# Fitting a minibinder to the sheet of a SnoaL-like domain

A β-sheet poses a mixed chemical problem for a binder: backbone groups along its edge need hydrogen-bond partners, while its face sets nonpolar side chains beside charged ones that are costly to strip of water. Here the sheet belongs to a SnoaL-like domain-containing protein, and a 74-residue minibinder meets it with a strand and a helix. Every structure and outcome below is computed, and none is measured.

Target sequence: MEVLDTYFRRYDEAGKGKEQLDELLALFSDDVMIVLNGAQKPGIQAFTQFLNTFFHVHEDIKHMWDGWMKREDGKYETNWAVCGKLSDGRVYTAEGIDIAELDDQGKIVYLENVPKNPELFQRY

Starting binder: DDNDDLIEAEIFEEPDDPDQPDIQTIYIEYYRKEDGSLYRSDKVELSKRIFRRHRKDIFDWFEDVAEEEEEEAQ

Predicted starting complex, target first:
């Protein structure tokens, strides 16, 4: 799915400046529901706050994913992995599953991240 | 310039662990050029399926990180 592949590519660039962050956010409905390991963050403003915190502690990030597949319920799902560099120079990897839904305009209206390590988002 | 760096990095995969057949471990180890002593070691783990599918991108990314750390250790 082209918009959902673009989501991962723009995520990796979104910490580089306001223009790049805005390009990522443009893929989303203003009323998007974001769910991070079960924690609901409703609306584009809550997601924006999460991203600002995320990029404050990350120097670099690189997403990889297996390919979005459409589920029987009409949502899309993919396995993902990430390589991250924190602001102190340490590196990490993580992986999990993303589940997404698009609205009639092709905007992301739902995005859920189910990390393999449930502690991934505890700092945000 | 790499020739002026005080440390040198090595990136390597661990051999397969039969007790964890689905996991790939990668080390990034930094050694002091003066005497070869270990300066720093980072360890990461990810599924072998992800690693096999994206190996080049993962190693390219870690190589870029290692180069930056070598330069910053000046």
């Amino acid at each position: 799915m082209e918009v959902l592949d673009t989501y991962f590519r723009r995520y990796d660039e979104a910490g580089k400046g306001k223009e790049q962050l805005d390009e990522l956010l443009a893929l989303f409905s203003d009323d998007v529901m974001i769910v991070l390991n079960g924690a609901q963050k409703p609306g584009i403003q809550a997601f924006t706050q999460f991203l600002n915190t995320f990029f404050h502690v990350h120097e670099d990030i690189k997403h990889m994913w297996d390919g979005w597949m459409k589920r029987e319920d009409g949502k899309y799902e993919t396995n993902w992995a990430v390589c991250g560099k924190l602001s102190d120079g340490r590196v990490y990897t993580a992986e999990g599953i993303d589940i997404a839904e698009l609205d009639d305009q092709g905007k992301i209206v739902y995005l859920e991240n189910v990390p393999k390590n449930p502690e991934l988002f505890q700092r945000y | 310039d790499d020739n002026d760096d005080l440390i040198e990095a090595e990136i390597f995969e661990e051999p397969d662990d039969p007790d964890q057949p689905d996991i790939q471990t990668i080390y990034i180890e930094y050694y002091r050029k003066e005497d070869g002593s270990l300066y720093r070691s980072d360890k990461v783990e990810l599924s072998k399926r992800i690693f096999r599918r994206h190996r080049k991108d993962i190693f390219d990314w870690f190589e870029d990180v290692a180069e930056e750390e070598e330069e910053e250790a000046q």

The binder's third strand (positions 40–47 at the interface) runs alongside target G89 to E95, and its helix (positions 49–72) lies across the sheet. Substitutions are always in the binder. Each mutant is built from and compared with the working design, the best so far.

## 1. D42Y, W61F, E68D

Initially, D42 touches target V91, and E68 pairs with target K85. W61 hydrogen-bonds to target D60 and covers target K62, C83, G84, K85 and V91.

The substitutions are predicted to be tolerated, without benefit, and are not kept. Y42 reaches target G89 and R90, D68 loses the salt bridge, and F61 gains target I61 but gives up the hydrogen bond and target V91. Gains and losses may cancel.

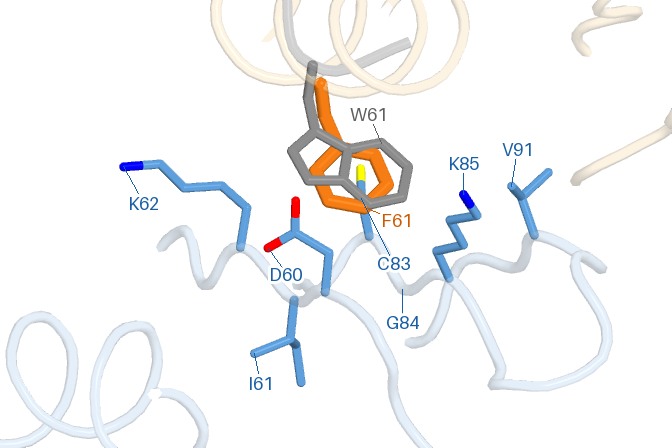
W61F beside target D60, K62 and C83, with the old side chain gray, the new one orange and target residues blue. Here and below, any dashes link polar atoms that lie close in one sampled model; some don't hold up in repeat predictions, and the text doesn't count them.

## 2. R40V, R53A, W61A

R40 hydrogen-bonds to the backbone of target G89, R53 forms a salt bridge with target D66, and W61 spans the patch around target C83.

This mutant underperforms badly in silico. V40 and A53 make no lasting contact, and A61 reaches only target C83. Removing the broad ring is probably costly, although both arginines go with it.

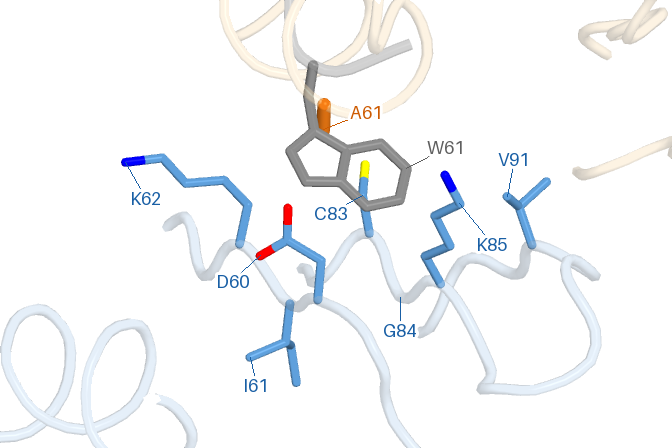
W61A facing target K62, C83 and K85.

## 3. R40Q, V44L, W61F

V44 rests on target V91, Y92 and T93, while R40 and W61 hydrogen-bond to target G89 and D60, respectively.

The result is level by the score, so the starting design stays. Q40 only grazes the target, L44 keeps valine's partners, and F61 covers most of tryptophan's patch. The indole hydrogen bond appears dispensable.

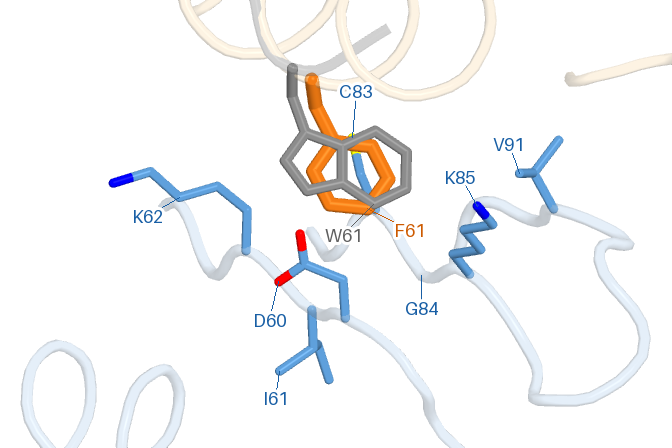
W61F among target D60, I61, K62 and G84.

## 4. D42M, R49Q, I50E

D42 lies against target V91. Early in the helix, R49 pairs with target D66 and touches target N79, while I50 meets target A81.

The combination is predicted to be severely damaging. No reliable bound arrangement emerges, so new contacts are unknown. Placing a carboxylate by target A81 while removing a positive charge near target D66 is a plausible cause.

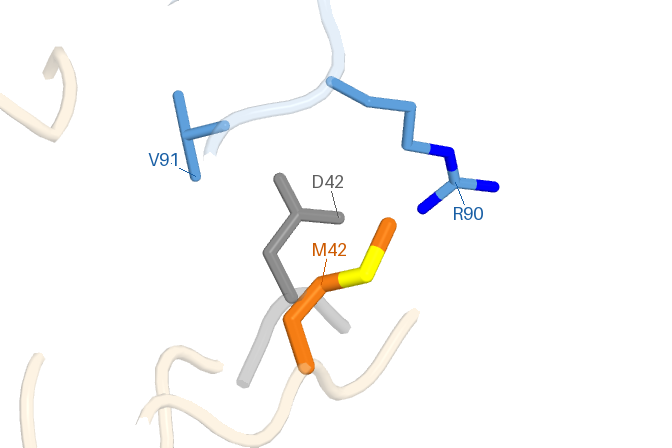
D42M overlaid on the working design's pose, near target R90 and V91.

## 5. R40T, E45Y, H54M

On the strand, R40 bonds to target G89 and the E45 backbone to target T93. On the helix, H54 touches target M64.

This is a much poorer predicted binder. Y45 preserves the backbone bond and M54 extends to target W65 and D66, but T40 disengages. Binder V44, F62 and E68 also lose contacts, suggesting a less favorable fit overall.

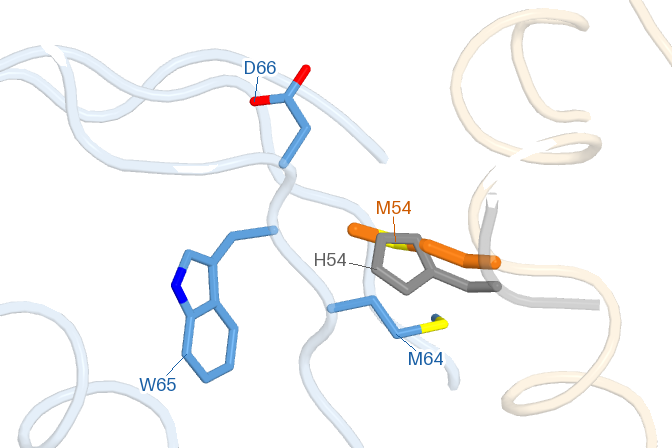
H54M alongside target M64, W65 and D66.

## 6. V44F, L46Y, E69Q

V44 contacts target V91 through T93, L46 just brushes target T93 and E95, and E69 pairs with target K85.

The mutant is inferior by the score. Y46 reaches target M64 and A81 and bonds to the backbone of target V82. However, F44 misses target Y92, Q69 loses the salt bridge, and binder R40, D42 and I58 shed contacts. The added rings may displace their neighbors.

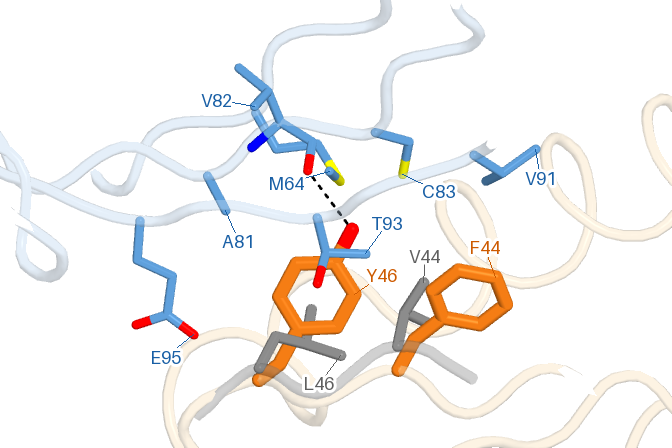
L46Y and V44F with target M64, A81, V82, V91 and T93.

## 7. R40K, L46E, I50F

R40 bonds to target G89, L46 skims target T93 and E95, and I50 sits against target A81.

In silico, the mutant underperforms by a wide margin. Its placement on the target is too uncertain to assign contacts. E46 might repel target E95, or F50 might be too bulky.

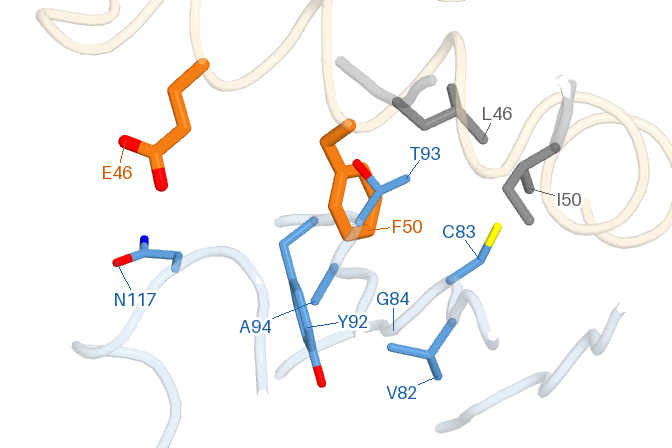
I50F and L46E overlaid on the working design's pose, with target V82, C83 and T93.

## 8. I28L, V44L, W61F

I28, on the second strand, scarcely reaches target V91. V44 lies over target V91 through T93, and W61 over the patch around target C83.

This mutant outperforms the starting design in silico and becomes the working design. L28 has no stable target contact, L44 retains valine's partners, and F61 covers target D60 through K62 and C83 through K85. Mutant 3 shares L44 and F61, so the difference lies in I28L, keeping R40, or both. The contacts do not explain any benefit from L28.

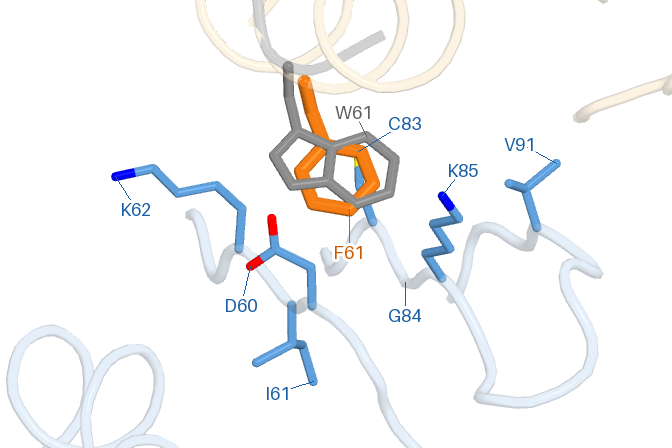
W61F over target D60, I61, K62, C83 and K85.

## 9. R40L, D42V, H54V

R40 bonds to target G89 and D42 touches target V91. H54 now contacts target M64 and W65 and hydrogen-bonds to target D66.

The set is predicted to be strongly damaging. L40 cannot make arginine's hydrogen bond, V42 still meets target V91, and V54 retains only target M64. Lost polar contacts and reduced coverage at position 54 may both contribute.

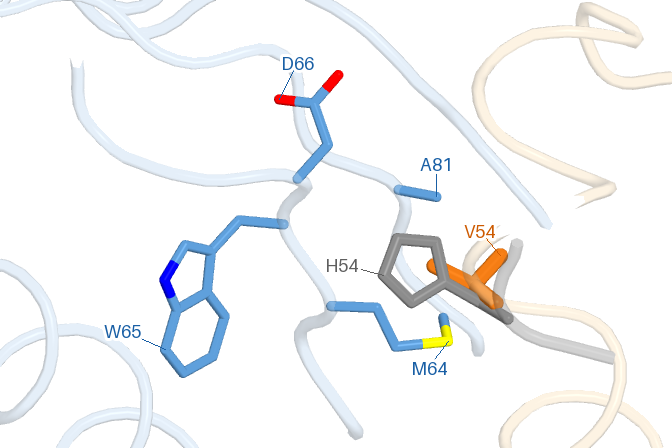
H54V near target M64, W65, D66 and A81.

## 10. H54Q, F62V, V65W

Along the helix, H54 meets target M64 through D66, F62 covers target C83, V91 and T93, and V65 touches target K85 and V91.

A far poorer predicted binder results. Q54 keeps only target M64, and V62 hardly reaches the sheet. The new tryptophan bonds to target D60, while binder F61 loses target D60 and I61, so the two rings may compete for one patch.

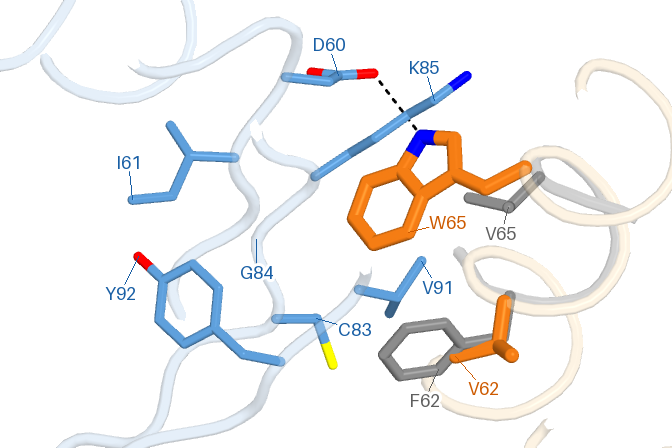
V65W and F62V with target D60, C83, K85 and V91.

## 11. Q20R, L46F, H54F

Loop residue Q20 has no regular target partner. L46 touches target T93 and E95, and H54 target M64 through D66.

The score is essentially unchanged, and the working design stands. R20 stays free, F46 shifts toward target A81 and C83, and F54 lies on target M64 and W65. Nonpolar packing may offset the lost hydrogen bond and binder R53's lost salt bridge, both to target D66.

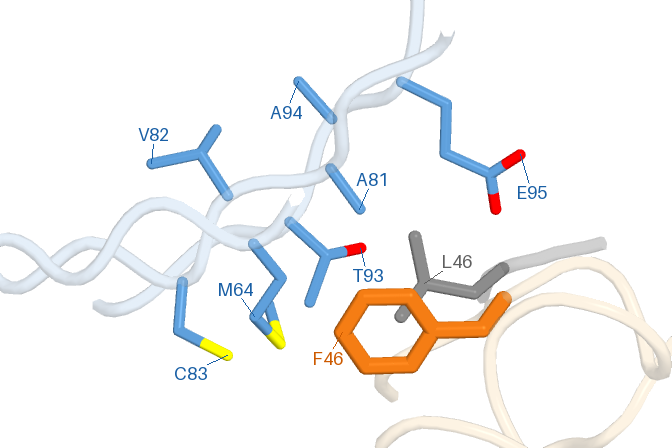
L46F amid target A81, C83, T93 and E95.

## 12. L44Y, L46F, F62M

L44 contacts target V91 through T93, L46 target T93 and E95, and F62 target C83, V91 and T93.

These substitutions are predicted to be tolerated but are not carried forward. M62 loses touch with the target, while Y44 and F46 both reach target C83. The larger strand residues seem to compensate for the missing helix ring.

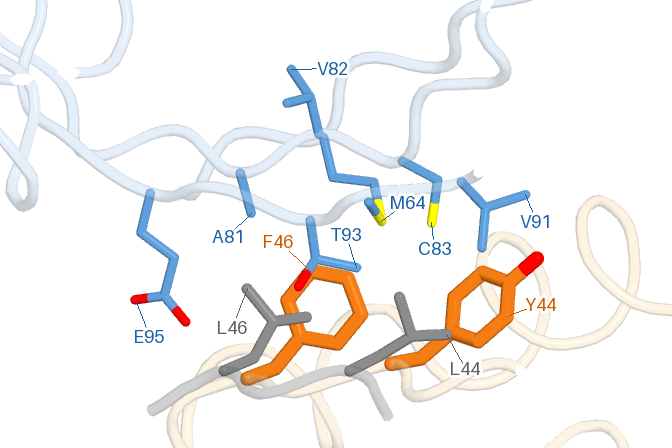
L46F and L44Y against target A81, C83, V91 and T93.

## 13. L44I, D57E, F61Y

L44 rests on target V91 through T93, D57 on target M64, and F61 on the patch between target D60 and K85.

The mutant underperforms in silico. I44 loses target Y92, E57 keeps target M64, and Y61 bonds to target D60 and the target K85 backbone but leaves target I61. The new bonds may not repay the cost of desolvating a hydroxyl.

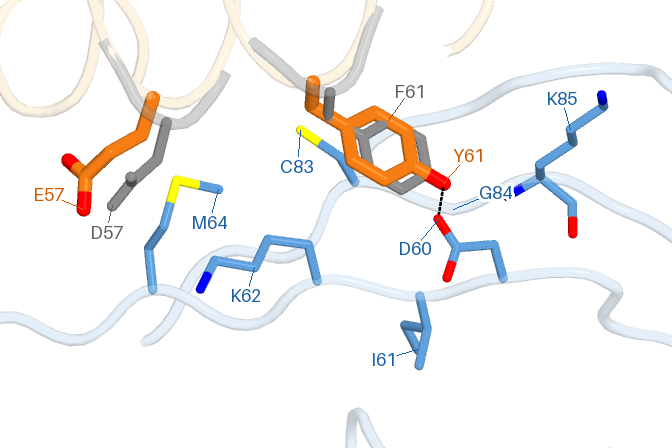
F61Y and D57E with target D60, M64 and K85.

## 14. I50L, H54F, F62L

I50 touches target A81 and E95, H54 target M64 through D66, and F62 target C83, V91 and T93.

Superior by the score, this mutant becomes the working design. F54 spans target M64, W65, D66 and A81, while L50 keeps only target E95 and L62 only target V91. Binder S41 gains a backbone hydrogen bond to target R90, though binder R53 loses its salt bridge. Since mutant 11 also carries F54 without improving, the gain may reflect how the three side chains fit together.

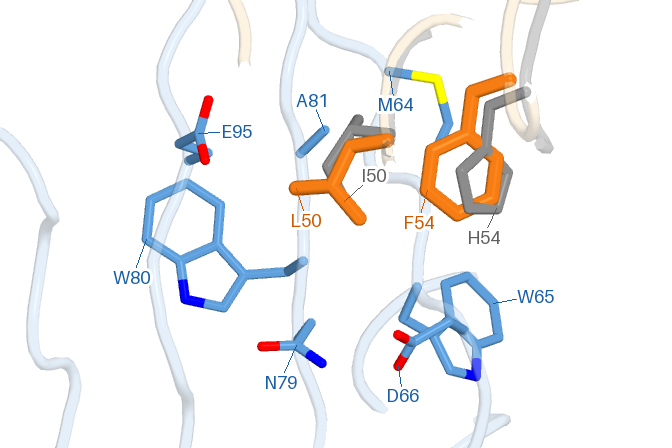
H54F and I50L beside target M64, W65, A81 and E95.

## 15. D1G, D42Y, K43P

Neither D1 nor K43 engages the target. D42 now forms a salt bridge with target R90 and bonds to the backbone of target V91.

The mutant ties with the working design in silico and is set aside. G1 and P43 remain uninvolved. Y42 bonds to the backbone of target G89, perhaps balancing the loss of aspartate's polar contacts and of those from binder R40 and S41 to target R90.

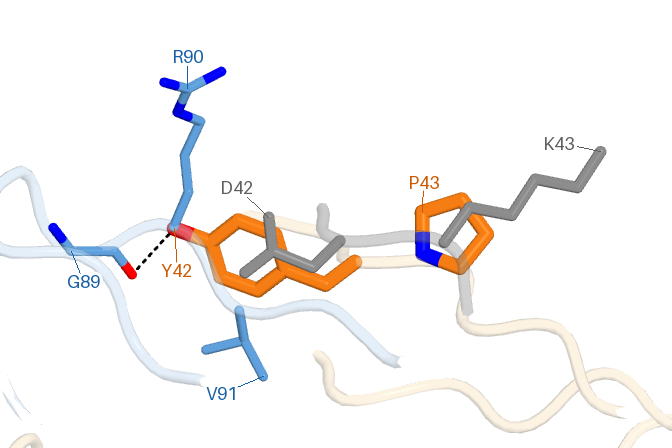
D42Y and K43P next to target G89, R90 and V91.

## 16. D42Y, D57E, E69I

D42 pairs with target R90, D57 touches target M64, and E69 pairs with target K85.

This is a poorer predicted binder. Y42 behaves as in mutant 15, E57 still meets target M64, and I69 only grazes target K85. Losing the E69 salt bridge is a likely cause, even though binder E72 takes up that partner, but D57E also appears in the inferior mutant 13.

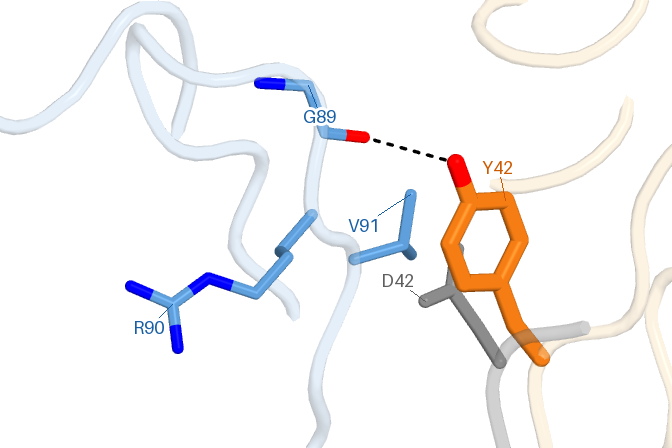
D42Y with target G89, R90 and V91.

## 17. F54Y, F61Y, L62M

F54 covers target M64 through D66 and A81, F61 the patch around target C83, and L62 target V91.

By the score, the mutant is greatly inferior. Both tyrosines add hydrogen bonds, yet Y54 loses target A81, Y61 loses target I61, and M62 makes no lasting contact. As in mutant 13, added polarity seems a poor trade for close packing.

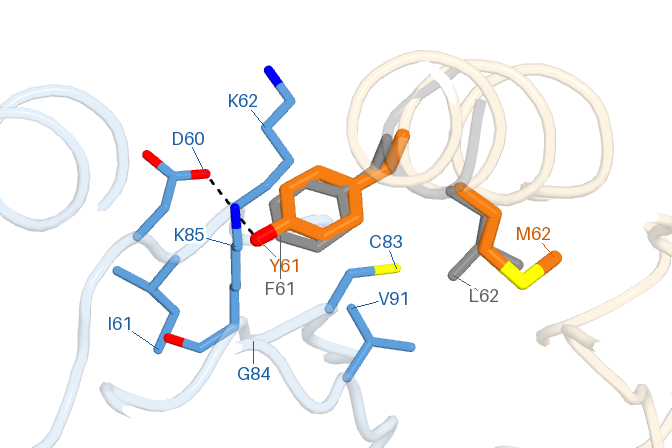
F61Y and L62M near target D60, I61, K85 and V91.

## The final design and what the target asks for

Mutant 14 is the best overall and a far better predicted binder than the start. It carries I28L, V44L, I50L, H54F, W61F and F62L.

Final binder: DDNDDLIEAEIFEEPDDPDQPDIQTIYLEYYRKEDGSLYRSDKLELSKRLFRRFRKDIFDFLEDVAEEEEEEAQ

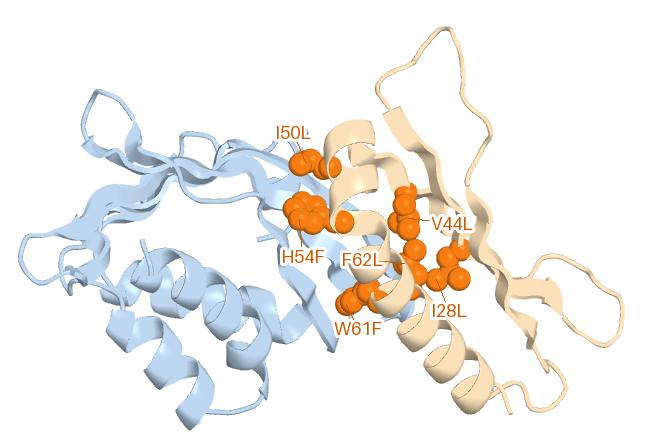
The final complex, with the target pale blue, the binder pale orange and side chains that differ from the start as orange spheres.

The predictions favor a binder strand whose backbone, at positions 41, 45 and 47, pairs with target R90, T93 and E95. On the helix, they favor nonpolar rings: F54 by target M64 and A81, and F61 over target I61 and C83. Leucines at 44, 46, 50 and 62, with I58 and V65, supply the surrounding packing. At the rim, the preferred design keeps R40 for target G89 and E69 for target K85, while position 42 accepts aspartate or tyrosine.

They disfavor glutamate at 46 or 50, small side chains at 54 or 61, tyrosine at either ring position, and tryptophan at 65. Because every substitution comes with others, these preferences remain inferences from combinations.